Q: What is the target, and where does the binder sit?

A: It is the flagellar assembly factor FliW from Brockia lithotrophica, possibly just one domain. The site is a largely hydrophobic patch of strands and loops, edged with charged residues. Structures and binding effects here are all computed, not measured.

Q: The target sequence is: MHAWLGTYEFPHGLPGFPGSTRWRLEFLEAPFFLLVAEEDERIALPLVAPELVVNPYRLHVSPETWAYAFGDPPRPEDVLVLAVVAVRDSVAASTVNLLAPIVFDVRRRRAAQILQESGEYPLRAPLFREGDGRARPRAQGR

The starting helical minibinder is: MSLYERLEEEFGGKPFDEEKDKEKFKKFFEKELDEVAEKVGKEEVDKEVSEFFKKVKSLSPALLVYFMLYLMFKYLFN

The two are predicted to dock like this:
């Protein structure tokens, strides 16, 4: 895990932050990471391993997308995949972007947000599922 | 107003003060922290919060959200 941390180049930036091409991957407490813009540490994104939400999680990415994002695709053993946690009005309503994960090449220290070509991964998957664990049955009177 | 905007308004532009900012955090997230305390007890929550505020050197809305995500995931929805 410590081998993953530190600065990555995003040659195309991140959507919404195109001028920010250097980001630092930080970790304080499991299972979340924090991706912090080098130029302004107030700009930061919480990240989580997508397998926390759906397991297995598989990348389905075209060769064209790999070439645009990385030139030469990363070796499989150098790949770390993390998904952005979107927090809007409350922490409890947070969602995970399974459609466009961030792919890190931990050897070359390059990364990109990549659009999945699979139709099975939503843009906004609940992080905290309603009734997680056990849904309470509705009692009587239905 | 978004959660990030509300946190920036409450915590932004001020020097870090461990005890004052810890108390502001507890008040700001009182409902969420009370839910966690129902599961694990107030003493465990207070310990987690105090340890966090001893470790940090500065605060940002993103860091506070990160910590609240951690607490809720660990104790409420794991």
């Amino acid at each position: 895990m410590h081998a993953w941390l530190g600065t990555y180049e995003f040659p195309h930036g991140l959507p919404g932050f195109p001028g920010s091409t250097r980001w630092r991957l930080e970790f304080l407490e499991a299972p979340f990471f924090l991706l912090v813009a080098e130029e302004d540490e107030r700009i930061a994104l919480p990240l989580v391993a997508p397998e926390l939400v759906v397991n297995p999680y598989r990348l389905h990415v075209s060769p064209e997308t790999w070439a645009y994002a990385f030139g030469d695709p990363p070796r499989p053993e150098d790949v770390l995949v993390l998904a952005v946690v979107a927090v809007r009005d409350s922490v409890a309503a947070s969602t995970v972007n399974l459609l466009a994960p961030i792919v890190f090449d931990v050897r070359r220290r390059r990364a990109a947000q990549i659009l999945q070509e699979s139709g099975e991964y939503p843009l906004r998957a609940p992080l905290f599922r309603e009734g997680d664990g056990r849904a309470r049955p509705r009692a009587q009177g239905r | 107003m978004s959660l990030y905007e509300r946190l920036e308004e409450e915590f932004g532009g001020k020097p870090f003060d461990e005890e004052k900012d810890k108390e502001k955090f507890k008040k700001f997230f009182e409902k969420e922290l009370d839910e966690v305390a129902e599961k694990v007890g107030k003493e465990e929550v207070d310990k987690e919060v105090s340890e966090f505020f001893k470790k940090v050197k500065s605060l940002s809305p993103a860091l506070l959200v990160y910590f609240m995500l951690y607490l809720m995931f660990k104790y409420l929805f794991n």

What does R6→W do in the first round?

A: It scores below the start. Binder R6, in the first helix, hydrogen-bonds to the backbone of target D89. Tryptophan gives that up and only grazes target R142, apparently a poor trade.

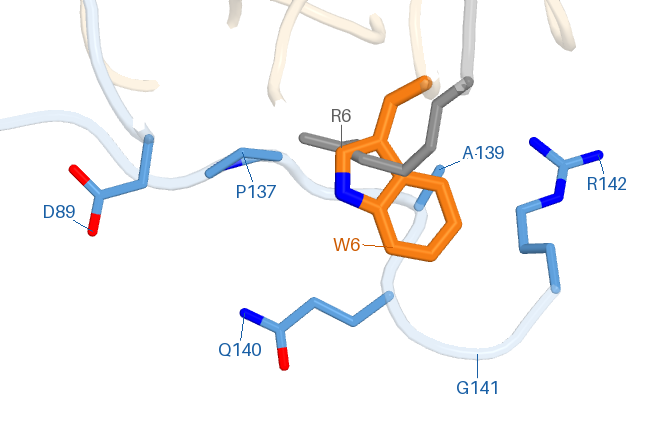
R6→W near target D89 and R142, with the old side chain gray, the new one orange and target residues blue. Dashes in these pictures mark polar contacts in a single prediction; the description keeps to bonds found in a majority of the models.

Q: What about M68→V with L69→I, in the fourth helix?

A: The pair is predicted to be very harmful. M68 touches target V91, while L69 nestles among target F32, P46, V85, V87, V91 and F128. After the swaps the binder cannot be placed reliably. Beta-branched side chains may fit this stretch of helix poorly, but neither can be blamed alone.

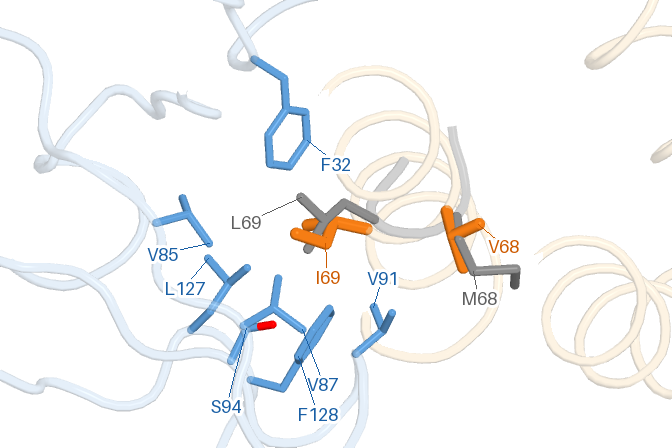
M68→V and L69→I with target F32, V85, V87 and V91.

Q: And L69→M, F73→L and F77→N?

A: The modelled interaction gets weaker. M69 reaches target L127 but loses F32, V87 and F128. L73 lets go of target P31 and L52, and N77 leaves target F128. Binder K55 also loses its salt bridge to target E29. Thinner hydrophobic coverage may be the cost.

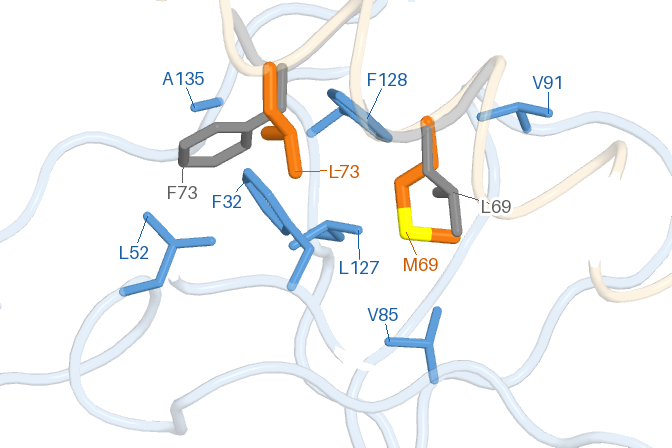
L69→M and F73→L with target F32, L52, L127 and F128.

Q: How does L3→A fare?

A: The calculation strongly disfavors it. L3 lies against target D89 and S90 and shares a backbone hydrogen bond with R88. Alanine keeps none of this, the binder shifts, and its Y4 and M68 leave target V87 and V91. The leucine probably helps seat the first helix on this loop.

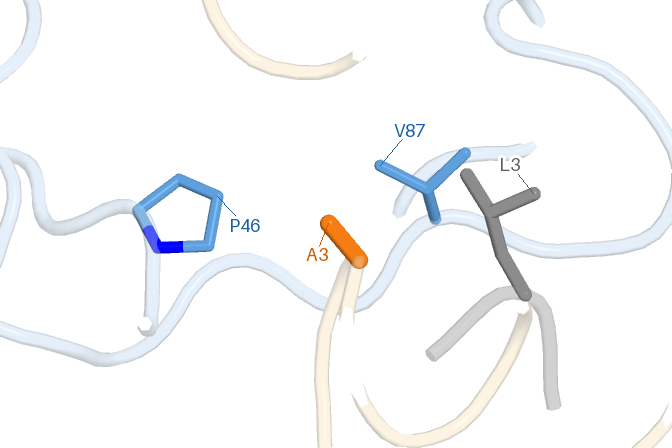
L3→A with target P46 and V87, the old binder overlaid on the new pose.

Q: What happens with L69→F alone?

A: It is expected to be a much weaker binder. The ring adds target S94 and L127 but loses V87, and binder K55's salt bridge disappears. Touching more residues need not mean fitting better, and the ring may be too bulky for this hollow.

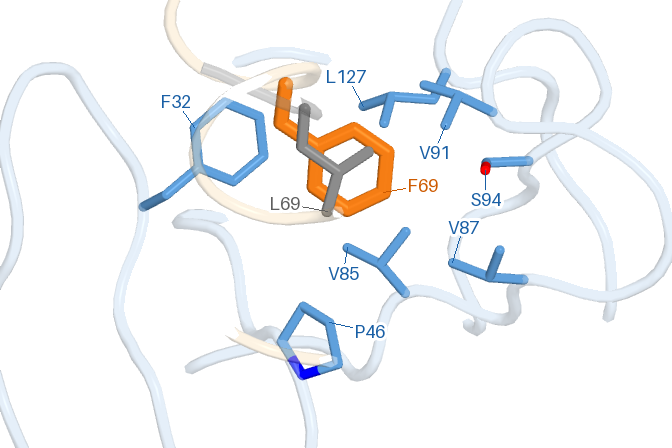
L69→F with target F32, V85, V87, S94 and L127.

Q: What of E10→K, in the first helix?

A: It is predicted to be helpful and becomes the template, the design that further swaps build on. Neither side chain holds a lasting target contact, so the reason is unclear. Elsewhere, binder D17 pairs with target R42 and binder F28 meets target S90 and V91, while binder L3 and Y4 lose contacts along that loop.

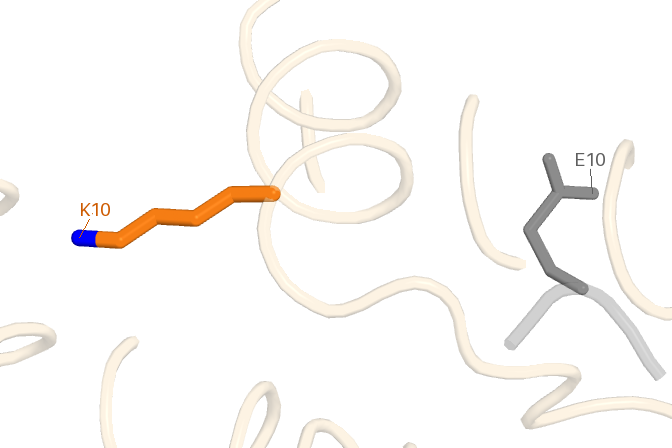
E10→K, with the old binder overlaid on the new pose and no target residue close enough to draw.

Q: And the same charge reversal in the second helix, E35→K?

A: It looks harmless, scoring about level with the template, and is not kept. E35 forms a salt bridge with target R134, whereas lysine merely brushes target S90. That bridge seems dispensable, perhaps because it is exposed to water.

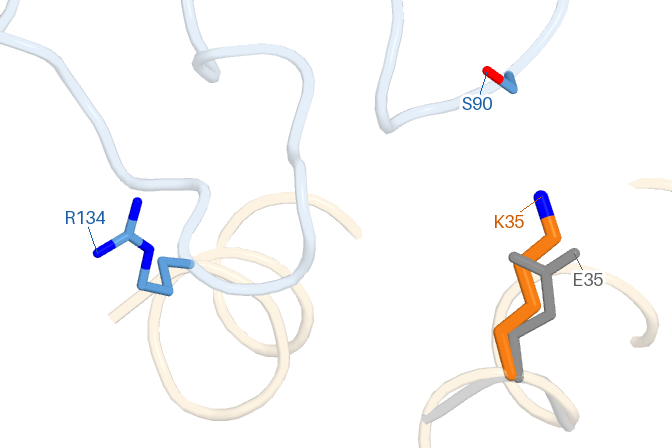
E35→K with target S90 and R134.

Q: How do A62→P, L69→H and Y70→H do together?

A: They score far below the template. P62 still touches target A44, and H70 target E29. H69 gains a hydrogen bond to target S94 but loses P46 and V87. A polar ring in a greasy hollow could be costly, as could proline in a helix; the round cannot separate them.

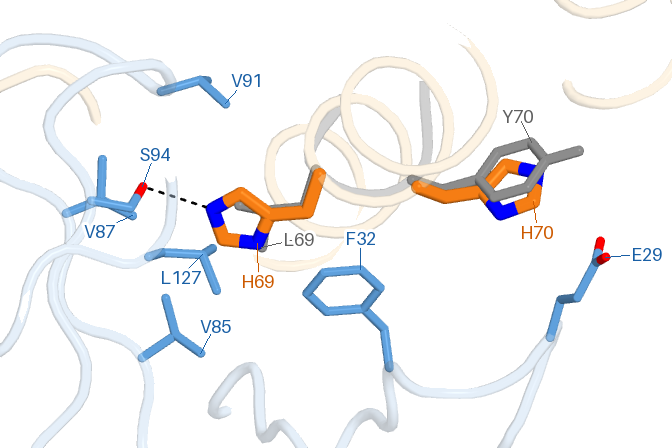
L69→H and Y70→H with target E29, F32, V87 and S94.

Q: What about K55→R, Y70→V and F77→R?

A: The calculation favors this set, and all three enter the template. R55 keeps the salt bridge to target E29, which V70 also still touches. F77 rests against target F128, R129 and D132; arginine instead hydrogen-bonds to the backbone of target L52 and L127, despite the like charge of R129 nearby. The binder shifts, restoring its L3 and Y4 loop contacts. The new bonds plausibly help, though no swap is isolated.

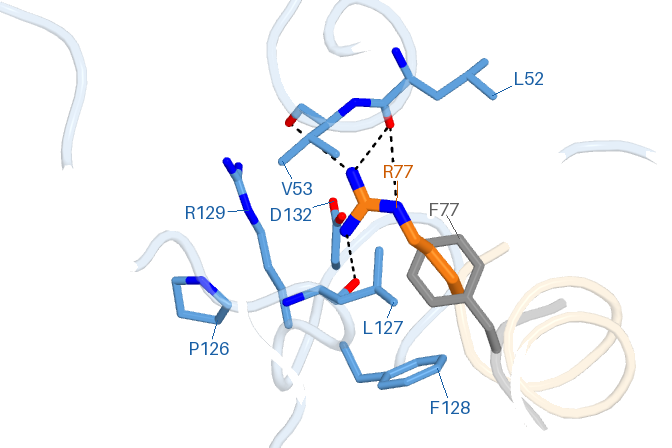
F77→R with target L52, L127, F128 and R129.

Q: What does F29→M do in the second helix?

A: The modelled interaction gets much weaker. Binder F29 only skims target V91, and methionine makes no lasting contact. Yet the binder moves, and its L3 and Y4 again lose loop contacts. The ring may support the binder's own helix arrangement.

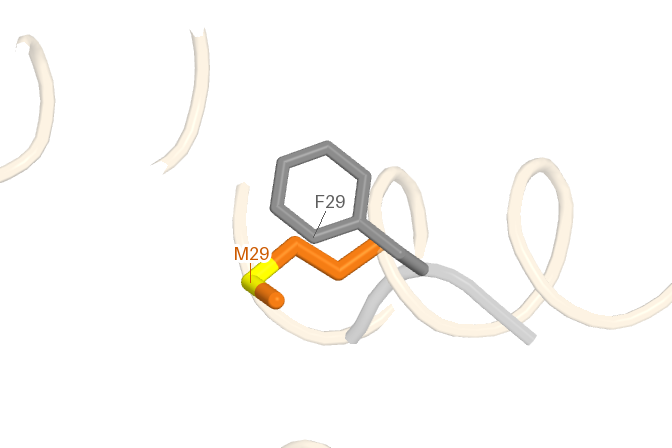
F29→M, with the old binder overlaid on the new pose and no target residue within drawing range.

Q: And R55→A with F73→H?

A: That pair scores below the template. Alanine removes the salt bridge to target E29. H73 stays against target P31 and F32 and trades L127 for L52, but brings polarity to a hydrophobic surface. Either change could be responsible.

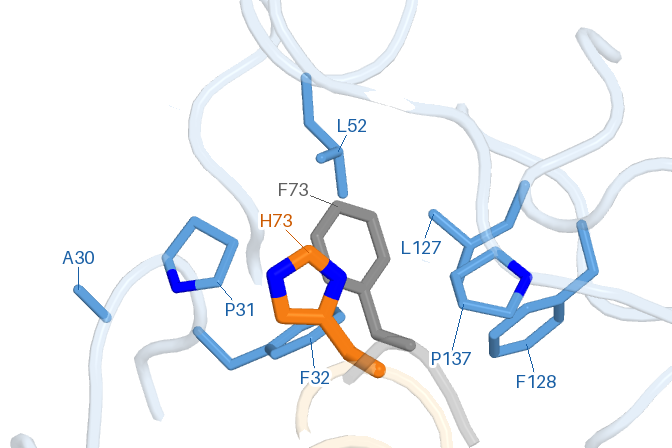
F73→H with target P31, F32, L52 and L127.

Q: How about Y66→L with F73→V?

A: This is expected to be a stronger binder, and both swaps join the template. L66 gives up tyrosine's hydrogen bonds to the target backbone, but keeps target L28, F32, F33 and L34 and adds P46. V73 leaves target P31, retains F32 and L127, and adds L52 and F128. Binder F52 and L63 now reach target L28 and L34, suggesting that smaller side chains let the surfaces settle closer.

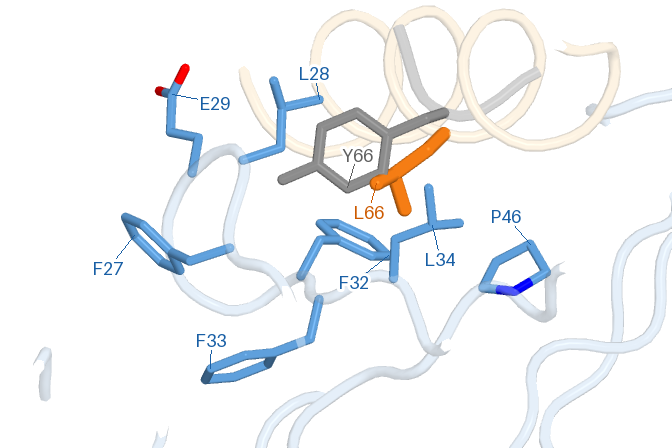
Y66→L with target L28, F32, F33, L34 and P46.

Q: What follows from L69→A, K74→R and L76→I?

A: Together they are predicted to be very harmful. A69 keeps target F32 but loses V85 and V91, probably leaving a cavity. R74 preserves lysine's salt bridge to target E29. I76 loses leucine's backbone hydrogen bond with target G133, and binder R77 loses its bonds too, so the damage may be shared.

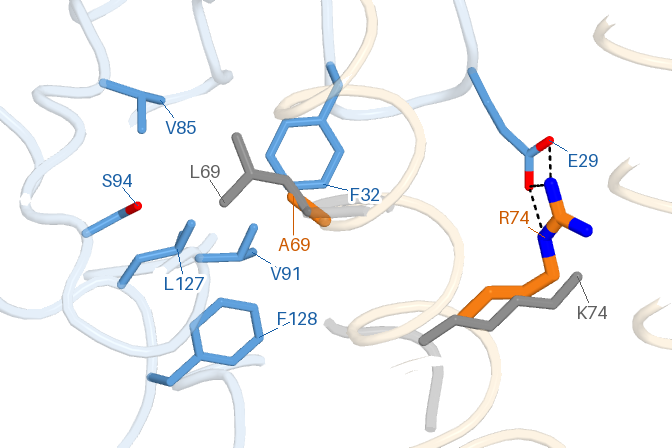
L69→A and K74→R with target E29, F32, V85 and V91.

Q: And A62→Y with L66→Y?

A: The calculation disfavors them. Y62 spreads from target A44 onto I43 and L45. Y66 regains a hydrogen bond to the backbone of target E29 but loses F33 and P46. Binder F52 and L63 lose their target contacts, as though the added bulk props the surfaces apart.

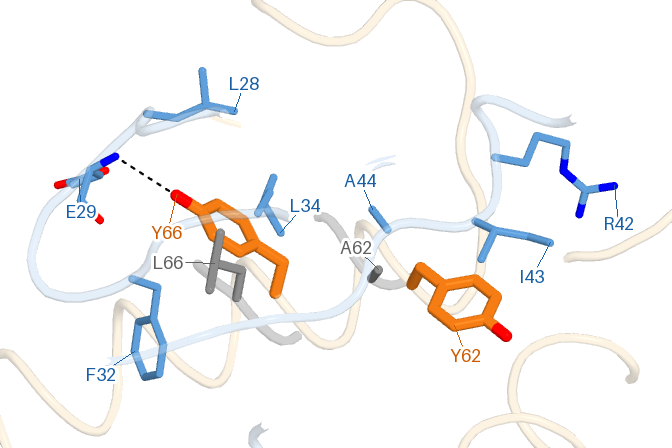
A62→Y and L66→Y with target E29, F32, I43 and A44.

Q: What about F29→Y?

A: It scores below the template, although tyrosine sits more firmly against target V91. The contacts do not explain this. As with methionine, the binder's own packing may be disturbed.

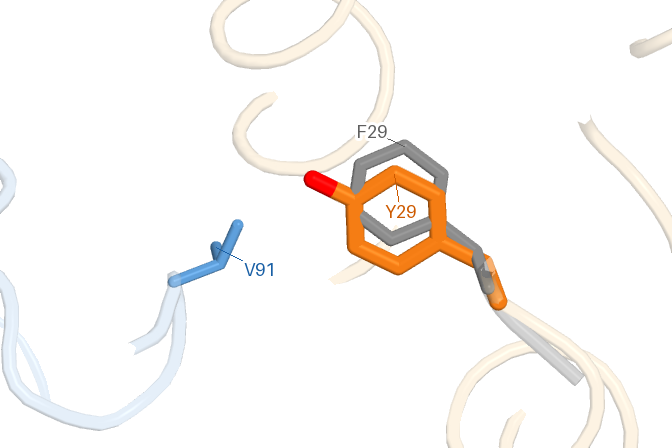
F29→Y beside target V91.

Q: And E35→A, E44→K and V70→Y?

A: The modelled interaction becomes far weaker. A35 loses a faint touch on target G133, and binder position 44 stays off the target. Y70 meets target E29 and F32 just as valine does. Binder R55 gains a salt bridge to target E29 while K74 loses one, and binder L3 leaves target D89. Crowding by tyrosine is possible, but the cause is unresolved.

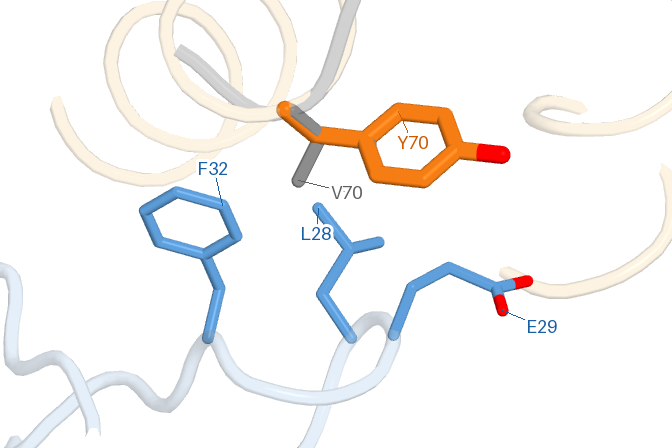
V70→Y with target L28, E29 and F32.

Q: Which design comes out best overall?

A: The template from round twelve, carrying E10→K, K55→R, Y66→L, Y70→V, F73→V and F77→R. It scores far above the start, with a confidently predicted interface.

Its sequence is: MSLYERLEEKFGGKPFDEEKDKEKFKKFFEKELDEVAEKVGKEEVDKEVSEFFKRVKSLSPALLVLFMLVLMVKYLRN

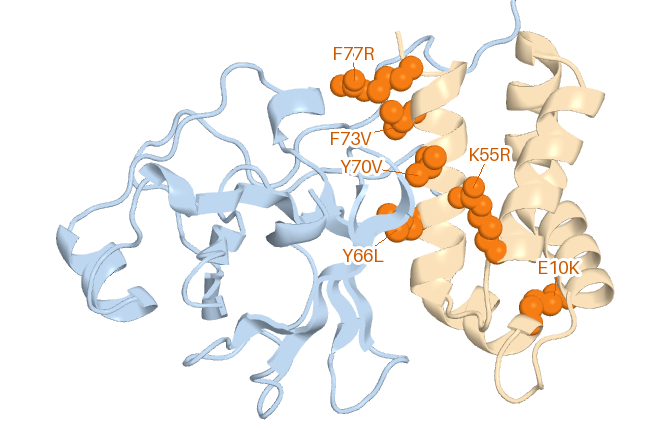
The final complex, with the target pale blue, the binder pale orange and side chains changed from the start as orange spheres.

Q: So what does this target want from a binder?

A: The predictions favor a fourth helix with modestly sized hydrophobic side chains. Binder L69 sits among target F32, V85 and V91, and every design replacing it scores lower. L66 covers target L28, F32, F33, L34 and P46, while V73 meets target L52, L127 and F128. Binder M68 and M72 cover target V91, and A62 and V70 stay small, though their individual value is uncertain.

At the edges, the predictions favor binder L3 and R6 against the target loop around D89, and phenylalanine at binder position 29. The best design also has a positive side chain by target E29, and R77 bonding to the target backbone. The calculation argues against enlarging, shrinking or adding polarity at binder position 69, against tyrosines crowded into the fourth helix, and against trimming L3.